# Nanobody mutations at the surface of an ArsR regulatory protein

The nanobody covered a patch of the regulatory protein ArsR formed by two helical segments, a short strand and adjoining loops. Aliphatic side chains there lay among polar and charged ones, many of them acidic.

Target sequence: MDAITLLKCLGDSTRLRILLLTLEESELCVCELVEALELSQPKISRHLALMKTANLLNDRRQGQWIHYRINDALPKWALNIIDNAAEGYQEELAFDKARLAKMGDRPERVIKCCNND

Starting nanobody: EVQLVESGGRLVRTGGSLRLSCAASGFLSSFYTVGWFRQAPGKEREVVAAINVSGGTTWHADFVKGRFTISRDNAKNTVYLQMNSLKPEDTAVYYCAARLGRSLGRSESYYSYWGQGTQVTVSS

The predicted pose of the binder on its target:
């Protein structure tokens, strides 16, 4: 991870929303992000692939479903930048968080959501 | 470079009280959750309580409910576990741990940073 790679990833509203919401929840799958961000699955999936290539996210497979989580090896300087970006995005993020909360809690929301994919 | 140092563990009598401290050196992002875990001899490590760094939302295991309270002092970058009405079965090494994520994780596999532990012994 270098600073330019991080800043390029953060400089996109979709990727910033994905990153910050995943930090809130520890891990999320594509269907949760589709509902929370109100964006198409192909758009969400494209951005997730970019963020995984940038080493911001790791994935884990559960059956046919993929869960994305923050790379827990991120250096402190990267976490500092993300934390400051989050401070400046709190109002916008609150809408995404509210939509996710309407889906209920894990694991039930994932079972319902991801089984339709 | 984030390091967690527990303190406050000691010998106490049944019914006694004790406060554990977990001091974090270095920066903890607002997205961290801190948990207290314990491990008695011959047993698996189990989660006791957890708190998110930014909002102070807490969770406590049923076996400590009403007796233990997790709290945080953001200015001191320190998390506490107040333990009241201690019982011999509370005897264990207590660990604090930190993870990236505001949601309260209960599995030790979600925690990336661990202290070395502090011994709590509750005598009859």
């Amino acid at each position: 991870m270098d600073a330019i790679t991080l800043l390029k990833c953060l400089g996109d509203s979709t990727r910033l929303r994905i990153l910050l919401l995943t930090l809130e929840e520890s891990e999320l799958c594509v269907c949760e992000l589709v509902e929370a961000l109100e964006l198409s699955q192909p758009k969400i999936s494209r951005h997730l692939a970019l963020m995984k290539t940038a080493n911001l996210l790791n994935d884990r497979r559960q059956g046919q479903w993929i869960h994305y989580r923050i790379n827990d090896a991120l250096p402190k300087w990267a976490l500092n930048i993300i934390d400051n970006a989050a401070e400046g995005y709190q109002e916008e993020l609150a809408f995404d968080k509210a939509r996710l909360a309407k889906m209920g809690d894990r694991p039930e929301r994932v079972i319902k959501c991801c089984n339709n994919d | 470079e984030v390091q967690l140092v527990e303190s406050g563990g000691r010998l106490v009598r049944t019914g006694g009280s004790l406060r554990l401290s977990c001091a974090a050196s270095g920066f903890l992002s607002s997205f961290y959750t801190v948990g207290w875990f314990r491990q008695a001899p011959g047993k698996e490590r189990e989660v006791v309580a957890a708190i998110n760094v930014s909002g102070g939302t807490t969770w406590h295991a049923d076996f400590v409910k009403g007796r233990f309270t997790i709290s945080r002092d953001n200015a001191k970058n320190t998390v506490y576990l107040q333990m009241n009405s201690l019982k011999p079965e509370d005897t264990a090494v207590y660990y604090c741990a930190a993870r990236l994520g505001r949601s309260l994780g209960r599995s030790e596999s979600y925690y990336s940073y661990w202290g070395q532990g502090t011994q709590v012994t509750v005598s009859s």

Numbering runs sequentially along each chain, not by an antibody scheme, and all mutations were in the binder. Structures and changes in binding were computed, and none was confirmed by measurement.

## Round 1: L28R, F31R, S54D

In CDR1, F31 lay against target L23 and A86, while L28 and CDR2's S54 had no steady partner. Introducing the mutations gave a predicted decline in binding. The variant could not be placed reliably, leaving the cause unclear.

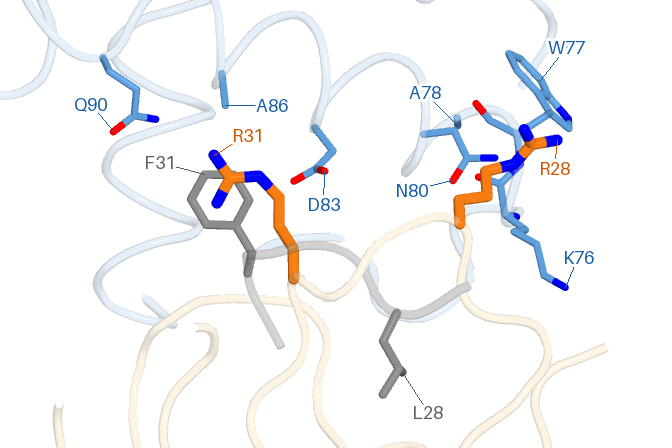
F31R and L28R on the earlier pose, with old side chains gray, new ones orange and target residues, including K76, D83 and A86, blue. Each close-up shows one of several predicted models, with close polar atoms joined by dashes; only those that persist from model to model count as bonds in the text.

## Round 2: F31R, L100Y, E108P

Binder F31 shared target L23 with CDR3's L100, which also touched target I70 and L79; E108 made no lasting contact. With these mutations, binding was expected to be compromised. No dependable pose emerged, though arginine may have suited the nonpolar surroundings of position 31 poorly.

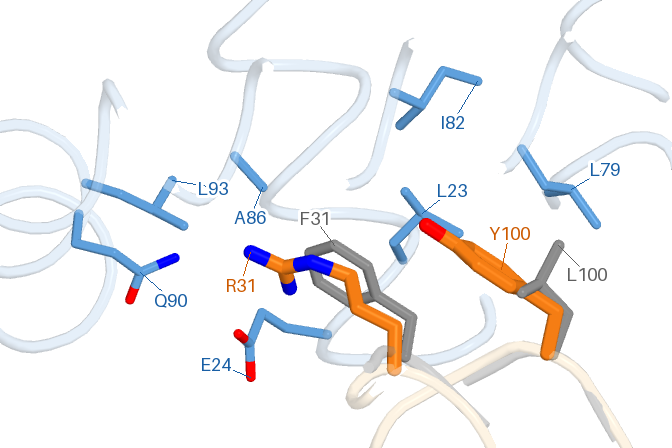
F31R and L100Y on the earlier pose, near target L23, L79 and A86.

## Round 3: S30R, F31S, S103R

S30 hydrogen-bonded to target D83, F31 met target L23 and A86, and S103 engaged target E24 and E25. Under these mutations, predicted affinity went down. The complex was too uncertain to suggest why.

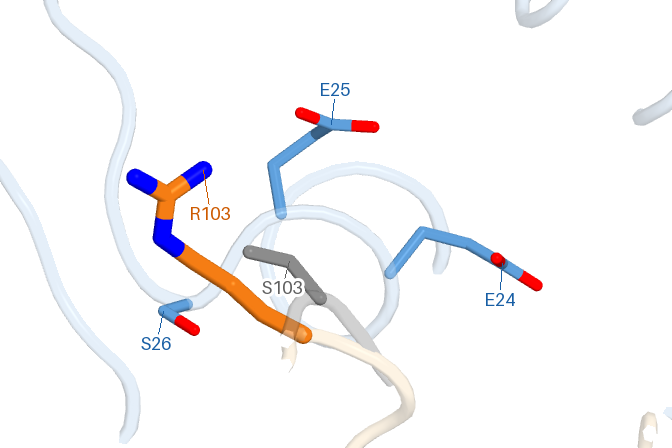
S103R on the earlier pose, beside target E24, E25 and S26.

## Round 4: G105I, Y110F

In CDR3, G105 had no regular partner and Y110 only grazed target E27 and R69. In the model, the pair made the binder less sticky. No trustworthy pose was available to explain this.

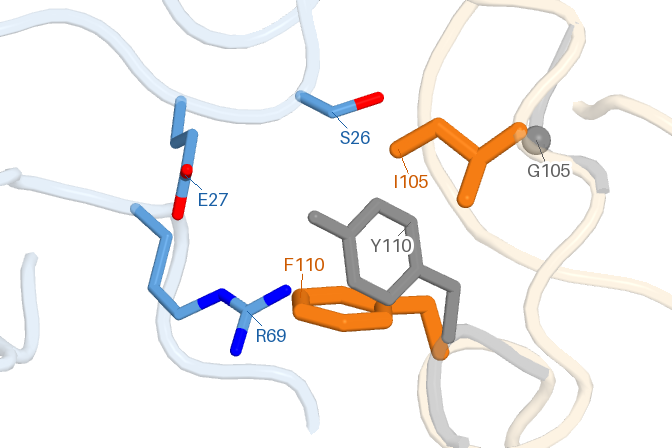
Y110F and G105I on the earlier pose, near target S26, E27 and R69.

## Round 5: F27T, S30N, R102N

F27 rested on target K76 and N80, and S30 bonded to target D83. R102 paired with the target backbone at L23 and E24 and formed a salt bridge with E24. The mutations brought a computed decline, so the starting design stood. Placement was uncertain, but neutral asparagine could not have kept the salt bridge, which may have contributed.

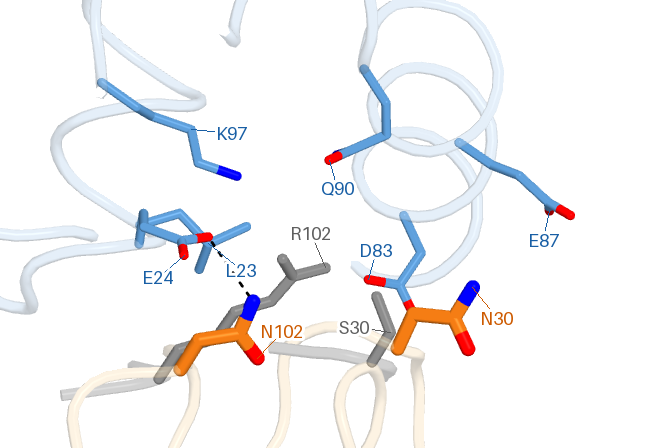
R102N and S30N near target L23, E24 and D83.

## Round 6: L28Y, F31S, R99F

L28 lacked a steady contact, F31 touched target L23 and A86, and CDR3's R99 hydrogen-bonded to target S26. Binding was predicted to improve, and all three mutations were carried forward.

Y28 reached target K76, F99 lay against target S26, and S31 kept target L23 while hydrogen-bonding to D83. Elsewhere, backbone hydrogen bonds to target S26 and R69 appeared, while binder S112 lost its bond to target D72. A small hydroxyl beside the aspartate and new aromatic packing plausibly helped, though no mutation was isolated.

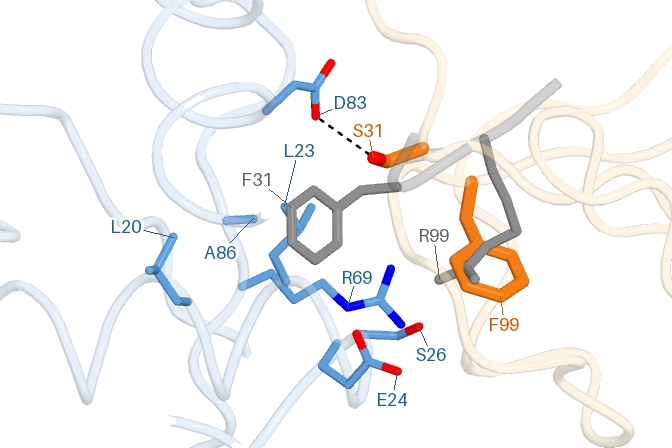
F31S and R99F near target L23, S26 and D83.

## Round 7: F99R, S109D, Y110W

F99 touched target S26, Y110 covered target S26 and E27, and both S109 and Y110 made backbone hydrogen bonds with target R69. Modelled affinity fell sharply below that of the best design so far. No convincing pose remained; altered charges or tryptophan's bulk may have unsettled CDR3.

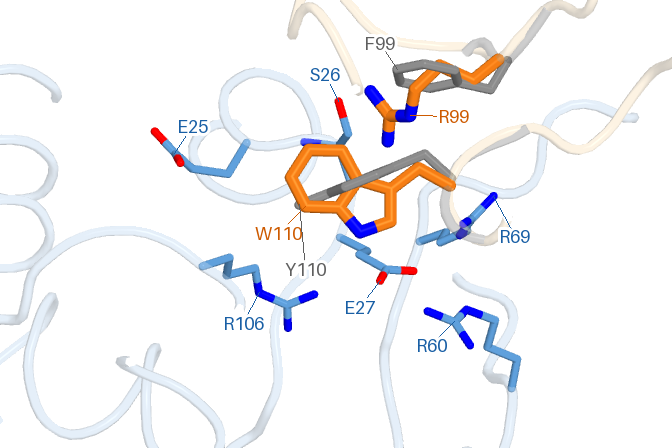
Y110W and F99R on the earlier pose, near target S26, E27 and R69.

## Round 8: Y28H, S30H, L100N

Y28 met target K76, S30 bonded to target D83, and L100 sat against target L23, I70 and D72. The mutations left the modelled binder far less sticky. Its position was unresolved, but polar asparagine was probably a poor partner for the target's leucine and isoleucine.

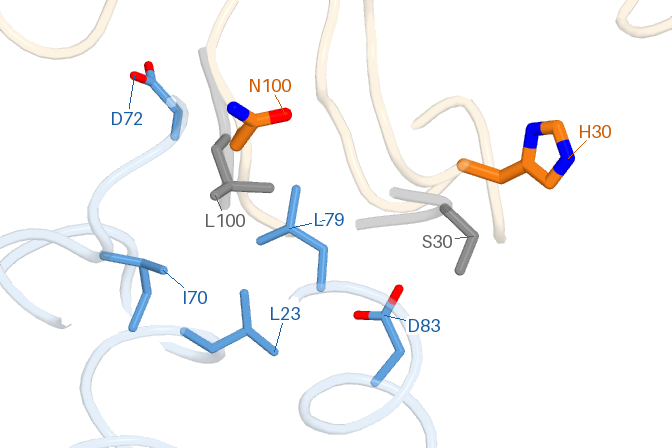
L100N and S30H on the earlier pose, near target L23, I70 and D83.

## Round 9: S107D, S109Y

In CDR3, S107 had no stable contact and S109 made a backbone hydrogen bond with target R69. Introducing the pair improved predicted binding, and both were kept. Y109 retained that bond and added packing against target R60, while D107 remained unengaged. An aromatic ring against arginine was a plausible source of the gain, although D107 may have acted indirectly.

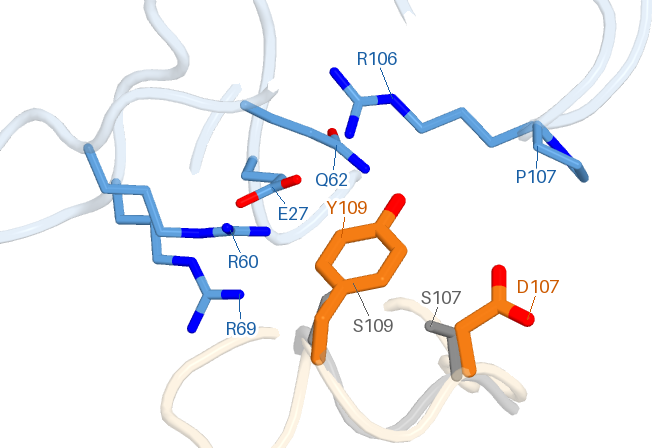
S109Y and S107D near target E27, R60 and R69.

## Round 10: S30G, R102L, Y110F

S30 bonded to target D83, R102 held its salt bridge with target E24, and Y110 contacted target S26, E27 and R69. Binding was expected to be severely compromised. G30 let go of target D83, L102 kept its backbone bonds without the salt bridge, and F110 left target S26. The lost contacts with acidic residues probably outweighed new hydrogen bonds from binder Y109 and S112.

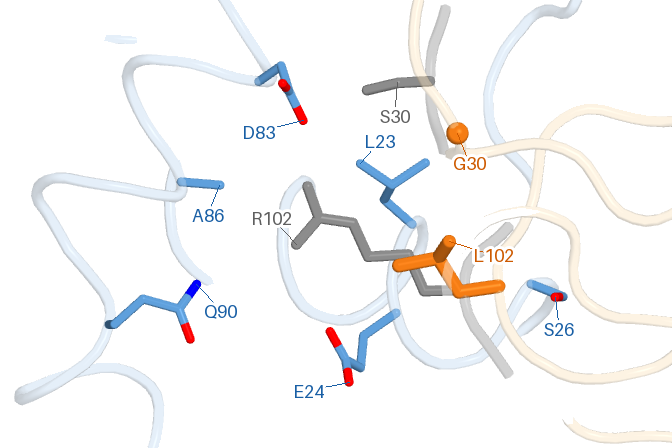
R102L and S30G near target L23, E24 and D83.

## Round 11: S30M, L100Y, Y110D

S30 engaged target D83, L100 touched target L23, I70 and D72, and Y110 lay over target S26 and E27. Under these mutations, computed affinity dropped. Y100 added contacts with target L79 and D83, but M30 only brushed D83 and binder S31 lost target L23. D110 sat near target E27, suggesting repulsion between like charges.

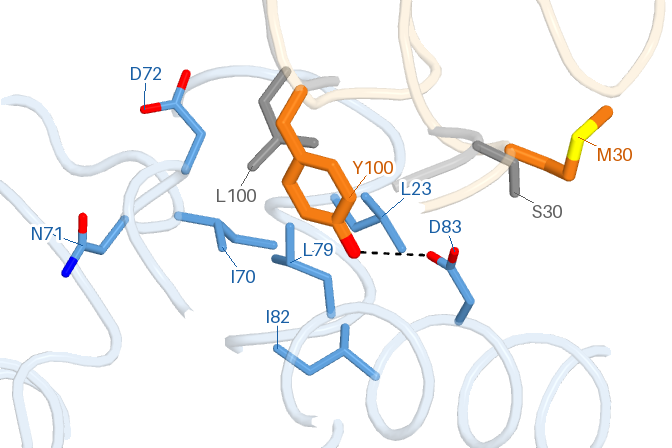
L100Y and S30M near target L23, I70, L79 and D83.

## Round 12: G105I, R106L, Y110F

Binder G105 and R106 had no persistent contacts, while Y110 engaged target S26, E27 and R69. In the prediction, the mutations made the binder stickier, and they were retained.

I105 settled against target S26, F110 added packing on target R69, and L106 found no partner. Binder S112 bonded to target D72 again, while Y109 lost target R60 and R69. The added nonpolar packing may have helped. However, G105I and Y110F had fared worse in round 4, so any benefit apparently depended on R106L or the intervening mutations.

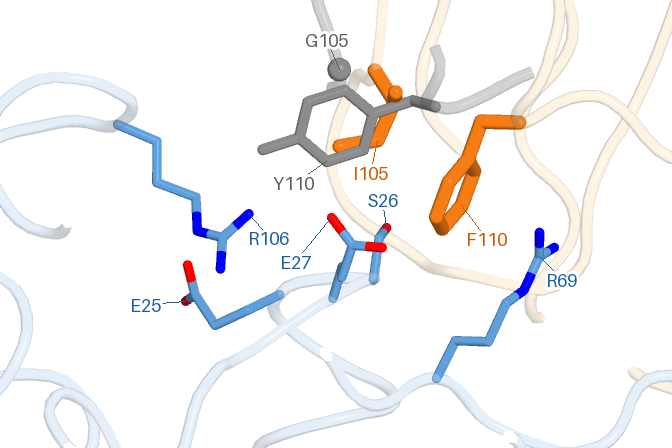
Y110F and G105I near target S26, E27 and R69.

## Round 13: T33V, N52T

Neither T33 in CDR1 nor N52 in CDR2 touched the target consistently. Mutating them gave a predicted improvement, and both changes were kept. The new residues also stayed off the target, although binder Y113 gained packing on target D72. The contacts did not clearly explain the result; an effect on loop shape was possible.

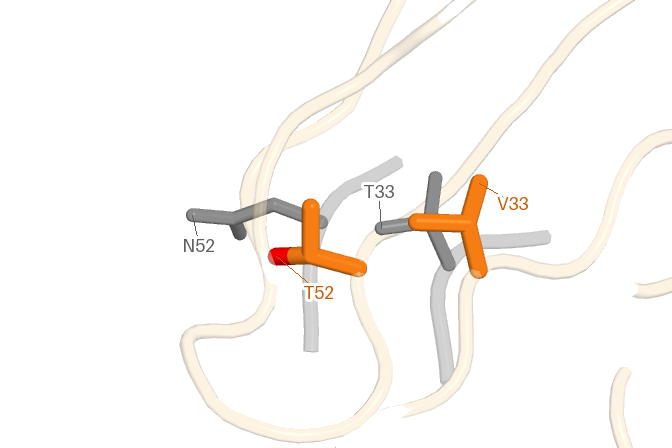
T33V and N52T, with no target residue close enough to draw.

## Round 14: S31R, L100W, I105S

S31 contacted target L23 and D83, L100 nestled against target I70, D72 and L79, and I105 touched target S26. Binding was predicted to suffer greatly. The model gave no clear arrangement, but arginine and tryptophan may have crowded the interface.

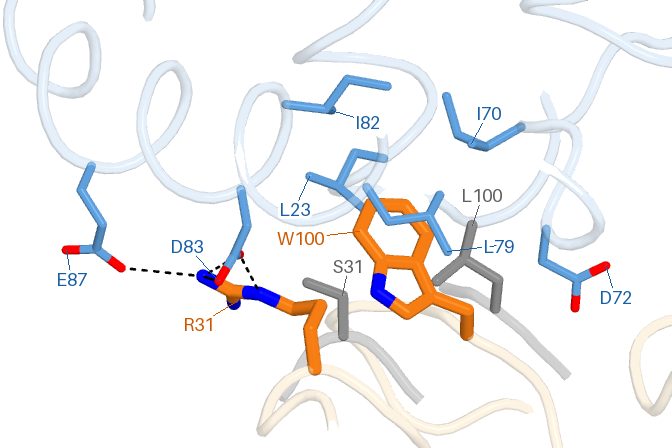
L100W and S31R near target L23, I70, L79 and D83.

## Round 15: R102A, I105Y, S112R

R102 formed salt bridges with target E24 and D83, I105 met target S26, and S112 hydrogen-bonded to target R69 and D72. Under these mutations, predicted affinity went down steeply. Without a reliable pose, the loss of both salt bridges was only a candidate cause, as was repulsion between binder R112 and target R69.

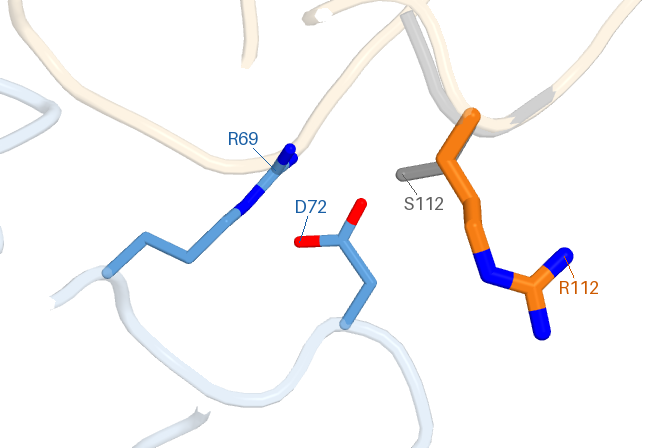
S112R on the earlier pose, beside target R69 and D72.

## Round 16: Y32M, I105H

Y32 in CDR1 skimmed target L79, and I105 rested on target S26. The pair rendered the modelled binder less sticky than the best design so far. M32 had no steady partner, and H105 exchanged its packing for a hydrogen bond to the backbone of target E25. Binder Y28, L100 and F110 also lost packing, perhaps outweighing gains at F27 and Y109.

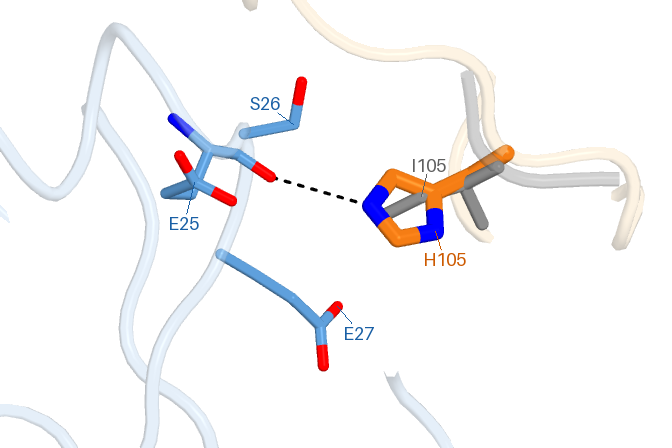
I105H beside target E25, S26 and E27.

## The final design and what the target wants

The best design came from round 13 and was predicted to bind far better than the start. It carried L28Y, F31S, T33V, N52T, R99F, G105I, R106L, S107D, S109Y and Y110F.

Final sequence: EVQLVESGGRLVRTGGSLRLSCAASGFYSSSYVVGWFRQAPGKEREVVAAITVSGGTTWHADFVKGRFTISRDNAKNTVYLQMNSLKPEDTAVYYCAAFLGRSLILDEYFYSYWGQGTQVTVSS

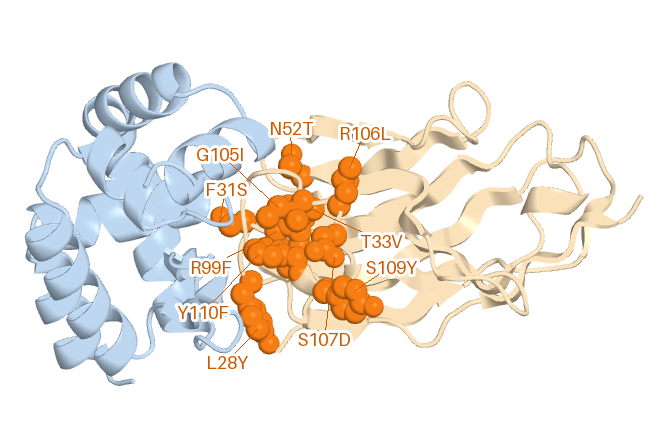
The final complex, with the target pale blue, the binder pale orange and side chains that differ from the start as orange spheres.

Because mutations always came in groups, preferences at single positions remain inferences. CDR3 carried most of the interface. There the predictions favored a medium-sized aliphatic residue, L100, against target I70 and L79, and a positive one, R102, reaching target E24 and D83. They also favored nonpolar F99, I105 and F110 around target S26, with small hydroxyl residues at 103 and 112 bonding near target E24 and D72, respectively. In CDR1, they favored an aromatic residue at 28 against target K76 and serines at 29 to 31 near target D83.

The predictions disfavored every combination that replaced binder S30, L100 or R102, put arginine at 31, or placed aspartate or tryptophan at 110 beside target E27.